A phenylalanine on one of the target's strands is the landmark of this binding site, with a leucine, an arginine and acidic residues on the loops nearby. The target is an addiction module antitoxin from Nostoc, possibly a single domain of it, and the binder is a 123-residue nanobody.

Target sequence: MSEQPFIQVEAAPTFNRNLRTLAKKYRSIRSDIQPVIEQLERGDLPGDRISGISYEIFKLRVRNSNIQKGKSGGYRLIYYLKTAKGIILLTIYTKSEQGDITADELTSIIADYEQHAAREDEDVKNNSSTELL

Starting nanobody: QVQLVESGGGLVQAGGSLRLSCAASGAISGFIFVTWFRQAPGKEREFVAAVLLSDGETTYLPSVKGRFTISRDNAKNTVYLQMSSLKPEDTAVYYCGGPRYSEDNPNKARVYWGQGTQVTVSS

Predicted starting complex, target first:
């Protein structure tokens, strides 16, 4: 099987906002999530599907290297399989910062991402090619 | 364990047609989407076409749109790539695959790929 996947990983506005906030408290967050991004780019789909919502959404627990061994507080990373070629990082949080995310909240995050993406697509549409999976 | 087997490749003259098949050993409906990729010697692997199994929506590489058609037959557990108006630039090994939900744990997905089928387009 191929060792060079072509899946594009993009971050939703909510993900970027939450990442910046968590980075103030957990300085290693970006290095902690980098292996997950590499997994996704290879076409691996770690984590578990969230049931009860129509989108193909997965929830993944990620070790938080800034907390003591045995303490709770690992990250929860949620991603959306938007197309055969594209994965969207929807949000990231810890239980100490946020309770369980709801289906309504996920739907709102996707809607915000879709509106933002539609504006970017208008800009790109004037200027050529789409990389498709 | 699901296996995918590509077939239908071969040697064809420019302007000709081929139909590639991607046969699954399990239910094809368990796939989220099925993708065809191709790889020519010395080049990176290139996306060709995909079909989303929930609604049948298709996506194509721009250079093959209008010439290639991806389709599925759920009863035969097979995805097809109909290639027409073939050009020497289409010469490559063609692979099919994609993520599939596990029957044992339907919240988990695993990615499956076939071994590929050679397509050679002569001028």
């Amino acid at each position: 099987m191929s060792e060079q996947p072509f899946i594009q990983v993009e971050a939703a506005p909510t993900f970027n906002r939450n990442l910046r906030t968590l980075a103030k408290k957990y300085r290693s967050i970006r290095s902690d999530i980098q292996p997950v991004i590499e997994q996704l780019e290879r076409g691996d789909l770690p984590g578990d599907r969230i049931s009860g919502i129509s989108y193909e959404i997965f929830k993944l627990r990620v070790r938080n290297s800034n907390i003591q061994k045995g303490k709770s507080g690992g990250y929860r990373l949620i991603y959306y399989l938007k197309t055969a070629k594209g994965i969207i990082l929807l949000t990231i949080y810890t239980k100490s910062e946020q309770g369980d995310i709801t289906a309504d909240e996920l739907t709102s995050i996707i809607a915000d991402y879709e509106q933002h993406a539609a504006r970017e697509d208008e800009d790109v549409k004037n200027n050529s090619s789409t990389e498709l999976l | 364990q699901v296996q995918l087997v590509e077939s239908g490749g071969g040697l064809v003259q420019a302007g000709g047609s081929l139909r590639l098949s991607c046969a699954a050993s399990g239910a094809i409906s368990g796939f989220i989407f099925v993708t065809w990729f191709r790889q020519a010697p010395g080049k990176e692997r290139e996306f060709v076409a995909a079909v989303l199994l929930s609604d049948g929506e298709t996506t194509y590489l721009p250079s093959v749109k209008g010439r290639f058609t991806i389709s599925r037959d759920n009863a035969k557990n097979t995805v097809y790539l109909q290639m027409s108006s073939l050009k020497p630039e289409d010469t490559a090994v063609y692979y099919c695959g994609g993520p599939r939900y596990s029957e044992d744990n339907p919240n988990k997905a695993r990615v499956y790929w076939g071994q590929g089928t050679q397509v050679t387009v002569s001028s």

Nothing here is measured in a lab: every structure and outcome is a computed prediction.

At the start, the nanobody's CDR3 loop lays Tyr101 and Ala109 against that phenylalanine, target Phe58, while CDR1 residues Ile32 and Phe33 cover target Glu56, Leu81 and Ala84. Each design is made from the current lead, and its mutations carry forward only if it takes the lead.

## Design 1: P99W, N107Q, Y112F

P99W, N107Q and Y112F together give predicted binding about equivalent to the starting nanobody, which remains the lead. In a shifted pose, Trp99 keeps the contact with target Leu45 and adds a hydrogen bond to the Gly43 backbone. Gln107 retains the backbone pairing with target Arg49 but leans on Asp48 instead. Position 112, also in CDR3, has no steady contact either way.

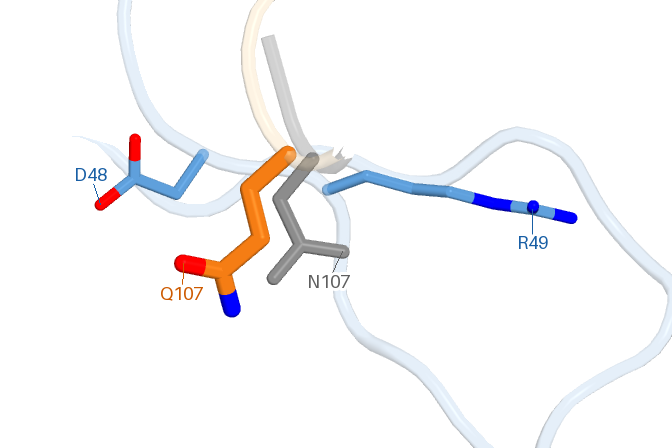
N107Q beside target Asp48 and Arg49, with the old side chain gray, the new one orange and target residues blue. Each close-up shows one of several predicted models, with close polar atoms joined by dashes; a bond that most other predictions lack is treated as absent in the text.

## Design 2: A50E

Benchmarked against the current lead, A50E ranks higher for predicted binding. Ala50 in CDR2 only grazes target Ala84, whereas glutamate rests on Thr83 and hydrogen-bonds to the Ala84 backbone. The longer side chain probably spans a gap that alanine cannot. The pose shifts, drawing binder Pro99 off target Leu45, and A50E carries forward.

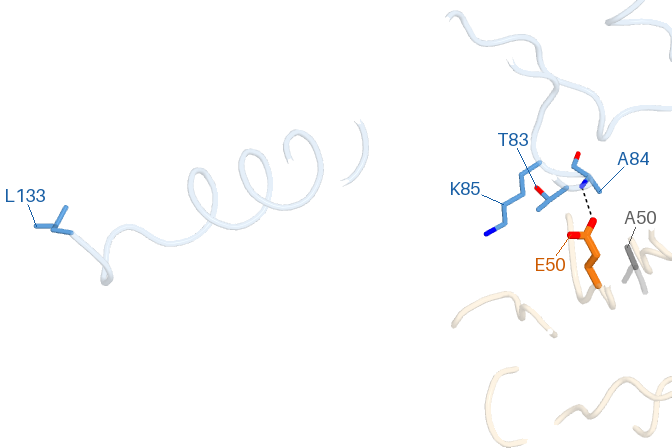
A50E with target Thr83, Ala84 and Lys85.

## Design 3: A109V

Following A109V, the complex is predicted to be far less stable. Ala109 sits against target Phe58, but the valine variant has no reliable pose. Valine branches right beside the backbone, a shape that may fit poorly against the ring.

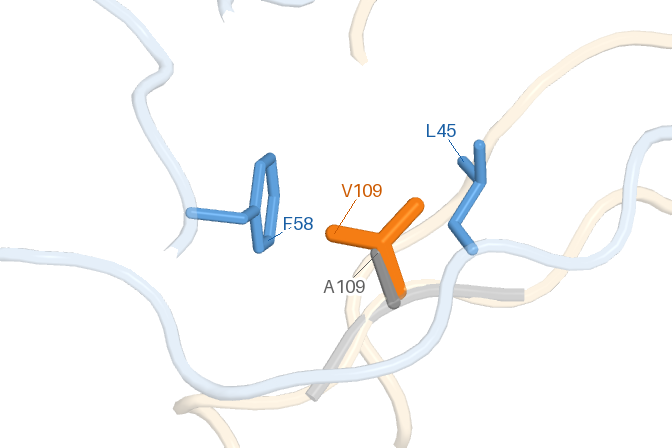
A109V with target Leu45 and Phe58.

## Design 4: I32L, L52R, A109V

I32L, L52R and A109V make predicted binding far weaker than the current lead's. Beforehand, Ile32 rests on target Glu56, CDR2's Leu52 brushes target Lys82, and Ala109 meets target Phe58. Afterward, the nanobody cannot be placed with confidence. A109V does similar harm alone, so we learn little about its companions.

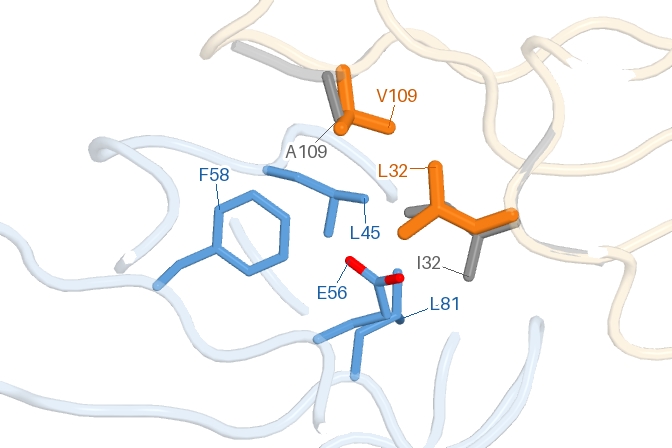
I32L and A109V with target Leu45, Glu56, Phe58 and Leu81.

## Design 5: F33T, N107H

The F33T and N107H variant ranks below the current lead for predicted binding. Phe33 spreads across target Leu81 through Ala84, whereas threonine holds no lasting contact, and binder Thr35 also leaves Ala84. His107 preserves the backbone pairing with target Arg49 and adds a hydrogen bond to that backbone. Losing the broad ring at 33 is the likelier cause, though neither mutation is isolated.

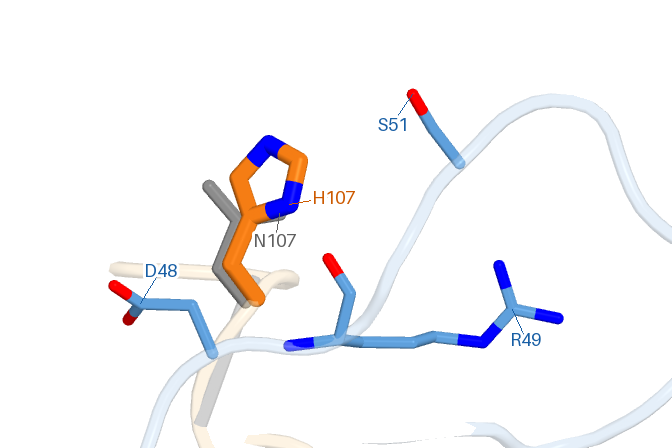
N107H with target Asp48, Arg49 and Ser51.

## Design 6: N107G

After N107G, the modelled complex is far less stable. The hydrogen bond to target Arg49 runs between backbones and survives, so the contacts do not explain the drop.

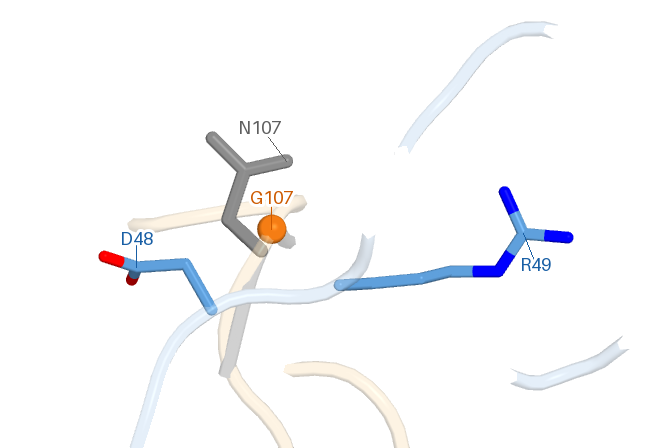
N107G with target Asp48 and Arg49.

## Design 7: I32M, L52D, A109L

With I32M, L52D and A109L, expected binding is far weaker than the current lead's. The original residues touch target Glu56, Lys82 (lightly) and Phe58, respectively, and the variant finds no dependable pose. Aspartate could be unwelcome near target Glu56, or either new hydrophobic side chain could fit badly, but the effects cannot be separated.

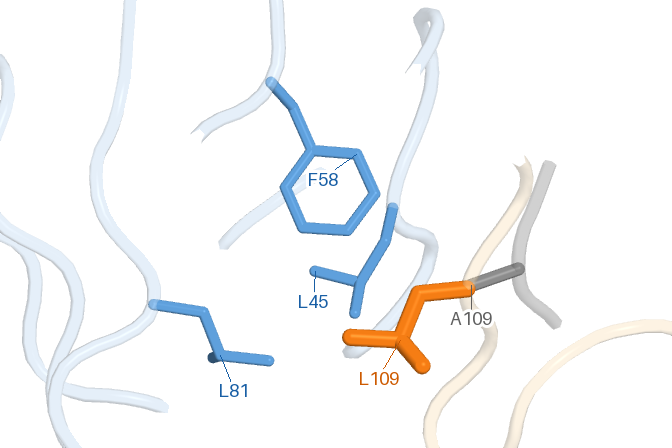
A109L with target Leu45, Phe58 and Leu81.

## Design 8: I32V, G98S, P99S

Against the current lead, the I32V, G98S and P99S variant ranks far lower for predicted binding. In the lead, Ile32 meets target Glu56, Pro99 meets target Leu81, and Gly98 has no steady partner. The variant's placement is uncertain. Glycine permits unusual backbone angles and proline restricts them, so replacing both may reshape the base of CDR3, although I32V could also contribute.

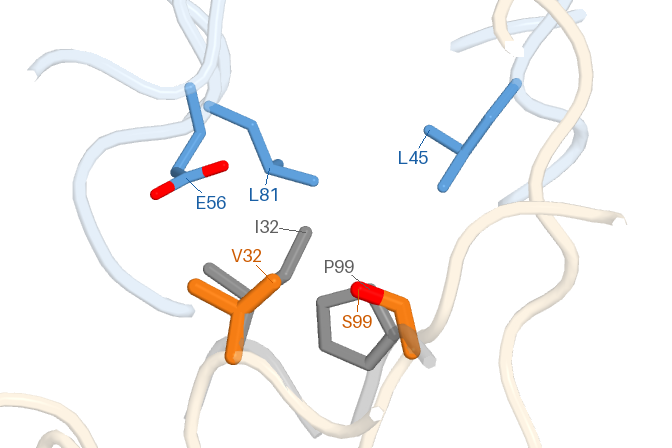
I32V and P99S, laid onto the earlier design's pose, with target Leu45, Glu56 and Leu81.

## Design 9: L52R, N107G, V111N

Following L52R, N107G and V111N, the complex is predicted to be more stable, and all three join A50E in the lead. Val111 in CDR3 lies against target Gly43 and Leu45, while asparagine instead hydrogen-bonds to the Gly43 backbone. Arg52 has no steady contact, and Gly107 keeps its pairing with target Arg49.

Elsewhere, binder Ile32, Lys108 and Ala109 gain packing on target Leu81, Asp48 and Leu45, respectively, while binder Thr35, Arg45 and Glu50 lose some. N107G is very costly alone, so its companions appear to compensate, though neither can take sole credit.

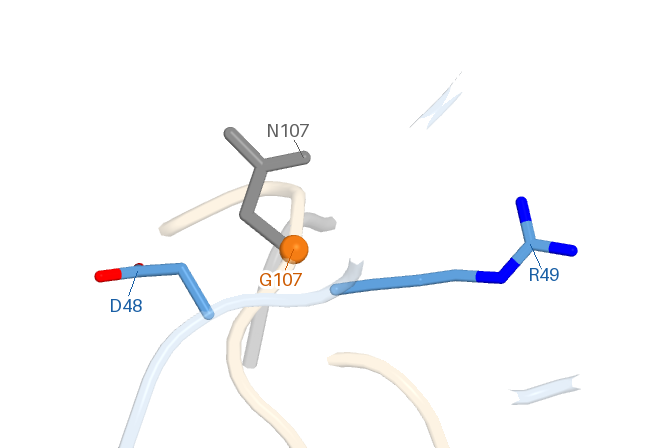
N107G with target Asp48 and Arg49.

## Design 10: A109V

A109V on this new lead gives far weaker predicted binding. Valine touches target Leu45 and Phe58 just as alanine does, but binder Pro99 leaves target Leu81, and binder Phe33, Arg45 and Tyr95 pick up contacts. These changes offer no clear explanation, although a large loss in two backgrounds suggests that valine's shape is unsuitable here.

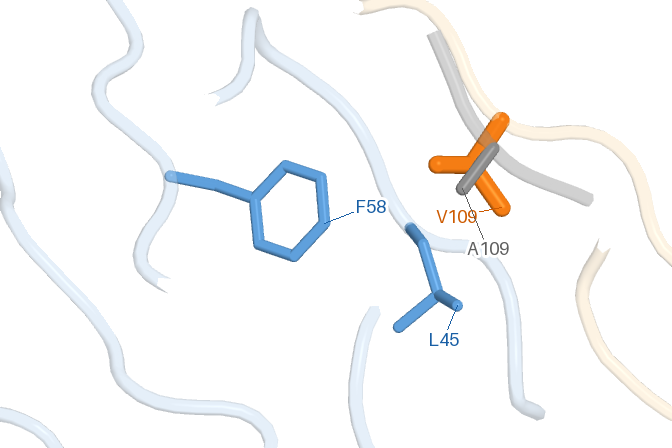
A109V with target Leu45 and Phe58.

## Design 11: P99F, K108H

Benchmarked against the current lead, P99F with K108H ranks far lower for computed binding. Pro99 nestles against target Leu81 and Ala84, and Lys108 forms a salt bridge with target Asp48. No trustworthy pose emerges for the variant. Histidine, shorter and mostly neutral, is unlikely to preserve that bridge, and a ring at 99 may crowd the interface.

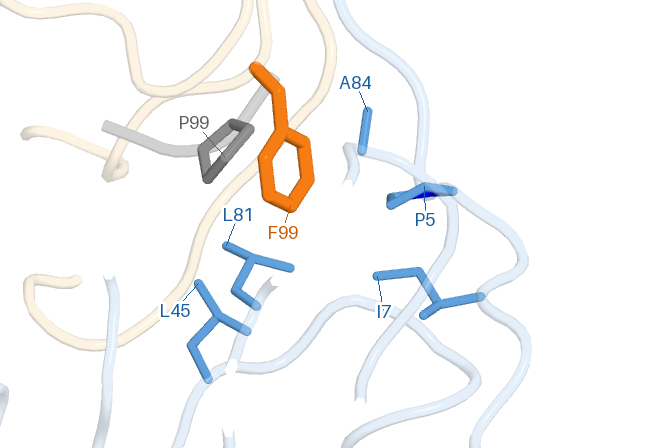
P99F with target Pro5, Ile7, Leu45, Leu81 and Ala84.

## Design 12: I32V, F33W, Y101F

I32V, F33W and Y101F leave the modelled complex far less stable. Val32 keeps target Glu56 but loses Leu81, and Trp33 trades target Lys82 for Leu81. Phe101 packs as tyrosine does but, lacking the hydroxyl, loses the hydrogen bonds to target Arg49 and Glu56. Binder Pro99 also leaves target Leu81. Any of these changes may matter, and new bonds from binder Arg52 to target Glu56 and Lys82 do not offset them.

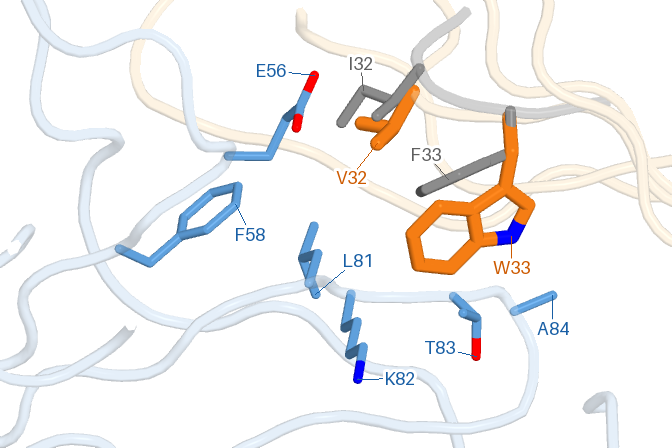
F33W and I32V with target Glu56, Phe58 and Leu81 through Ala84.

## Design 13: P99W

P99W alone is predicted to bind far more weakly than the current lead. Proline's fit against target Leu81 and Ala84 gives way to an undetermined pose. Design 1 tolerates tryptophan, but with different companions and with position 99 facing target Leu45. Room for a large ring therefore seems to depend on the pose.

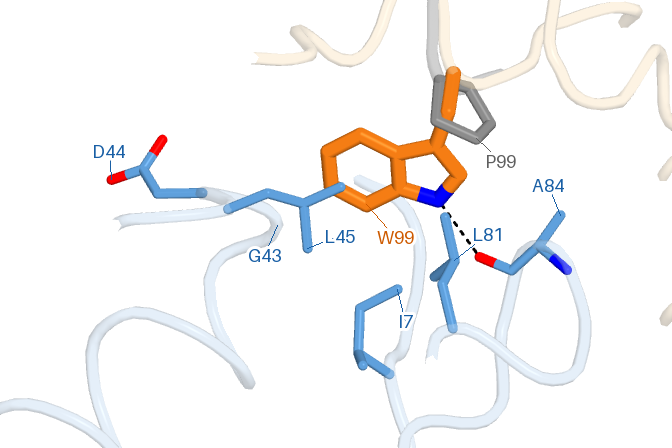
P99W with target Gly43, Leu45, Leu81 and Ala84.

## Design 14: I32L, L53W, P106S

The I32L, L53W and P106S variant ranks far below the current lead for predicted binding. Leu32 holds target Glu56 but loses Leu81, and binder Phe33 slips off target Lys82. Position 53 in CDR2 stays without a steady partner, while Ser106 in CDR3 newly skims target Asp48. The lost CDR1 packing is a plausible cause, but so is loosening CDR3 by removing a proline.

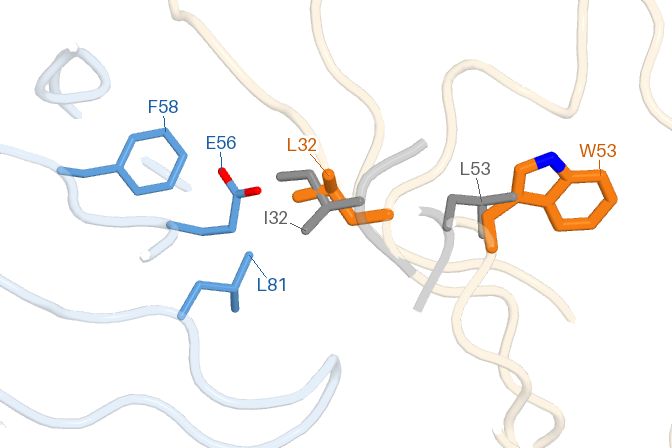
I32L and L53W with target Glu56, Phe58 and Leu81.

## Design 15: E50F, A109L

Following E50F and A109L, the predicted complex is more stable, and both carry forward. Phe50 exchanges glutamate's hydrogen bond for packing along target Thr83, Ala84 and Lys85. Leu109 retains alanine's partners, target Leu45 and Phe58.

The pose shifts, bringing binder Ile32, Phe33 and Thr35 onto target Phe58, Leu81 and Ala84, respectively. In return, binder Phe33 leaves target Lys82, Pro99 leaves target Leu81, and Tyr101 loses its hydrogen bond to target Glu56. Broader hydrophobic packing probably outweighs these losses. Leucine branches farther out than valine, which may help, but design 7 cautions that its value could depend on context.

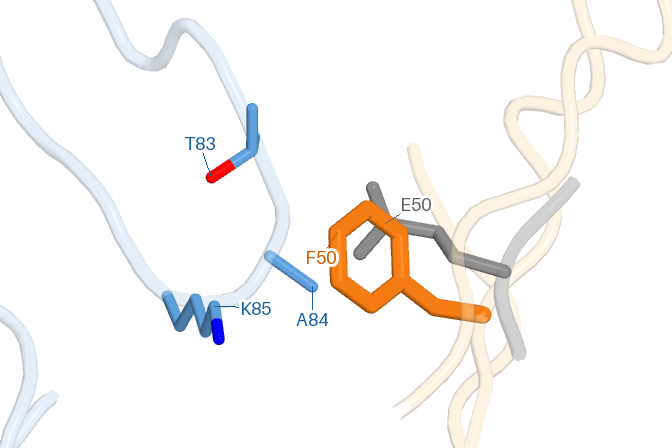
E50F with target Thr83, Ala84 and Lys85.

## Design 16: N111D

N111D makes predicted binding far weaker than the current lead's. Asn111 hydrogen-bonds to the backbone of target Gly43, and the aspartate variant has no convincing pose. Aspartate is nearly the same shape but cannot donate a hydrogen bond to a backbone carbonyl, and its charge may be repelled by target Asp44.

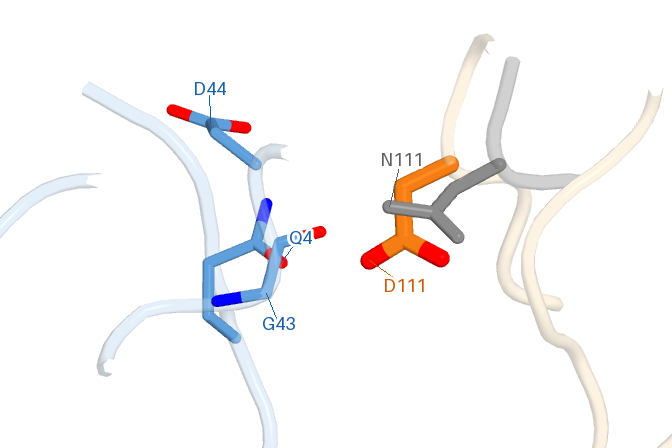
N111D with target Gln4, Gly43 and Asp44.

## The final nanobody

The overall best is design 15, which carries A50F, L52R, N107G, A109L and V111N relative to the start. It ranks far higher for predicted binding than the starting nanobody, and its interface is modelled with confidence.

Final sequence: QVQLVESGGGLVQAGGSLRLSCAASGAISGFIFVTWFRQAPGKEREFVAFVRLSDGETTYLPSVKGRFTISRDNAKNTVYLQMSSLKPEDTAVYYCGGPRYSEDNPGKLRNYWGQGTQVTVSS

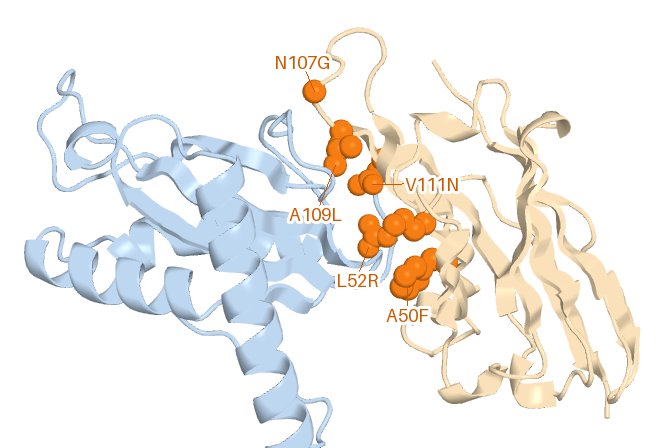
The whole final complex, with the target pale blue, the binder pale orange and side chains that differ from the start as orange spheres.

## What this target wants

The predictions favor hydrophobic cover over target Leu45, Phe58 and Leu81, supplied by binder Ile32, Phe33, Pro99, Tyr101 and Leu109. They also favor aromatic rings at binder positions 33, 47 and 50 against the target loop around Ala84. Framework residues Phe37, Arg45 and Trp113 hold the target's Glu3 to Pro5 stretch, though no design mutates them.

Around this core, the favored design has matched polar partners. Binder Arg52 and Lys108 offer positive charges to target Glu56 and Asp48. Tyr101 and the backbone at 107 hydrogen-bond to target Arg49, and a neutral amide at 111 meets the backbone of target Gly43.

Single mutations argue against valine at 109 and aspartate at 111, and against introducing Gly107 or Trp99 alone in the backgrounds tested. With less certainty, because the mutations come in groups, the predictions also favor leaving Ile32, Phe33, Pro99, Tyr101 and Lys108 in place.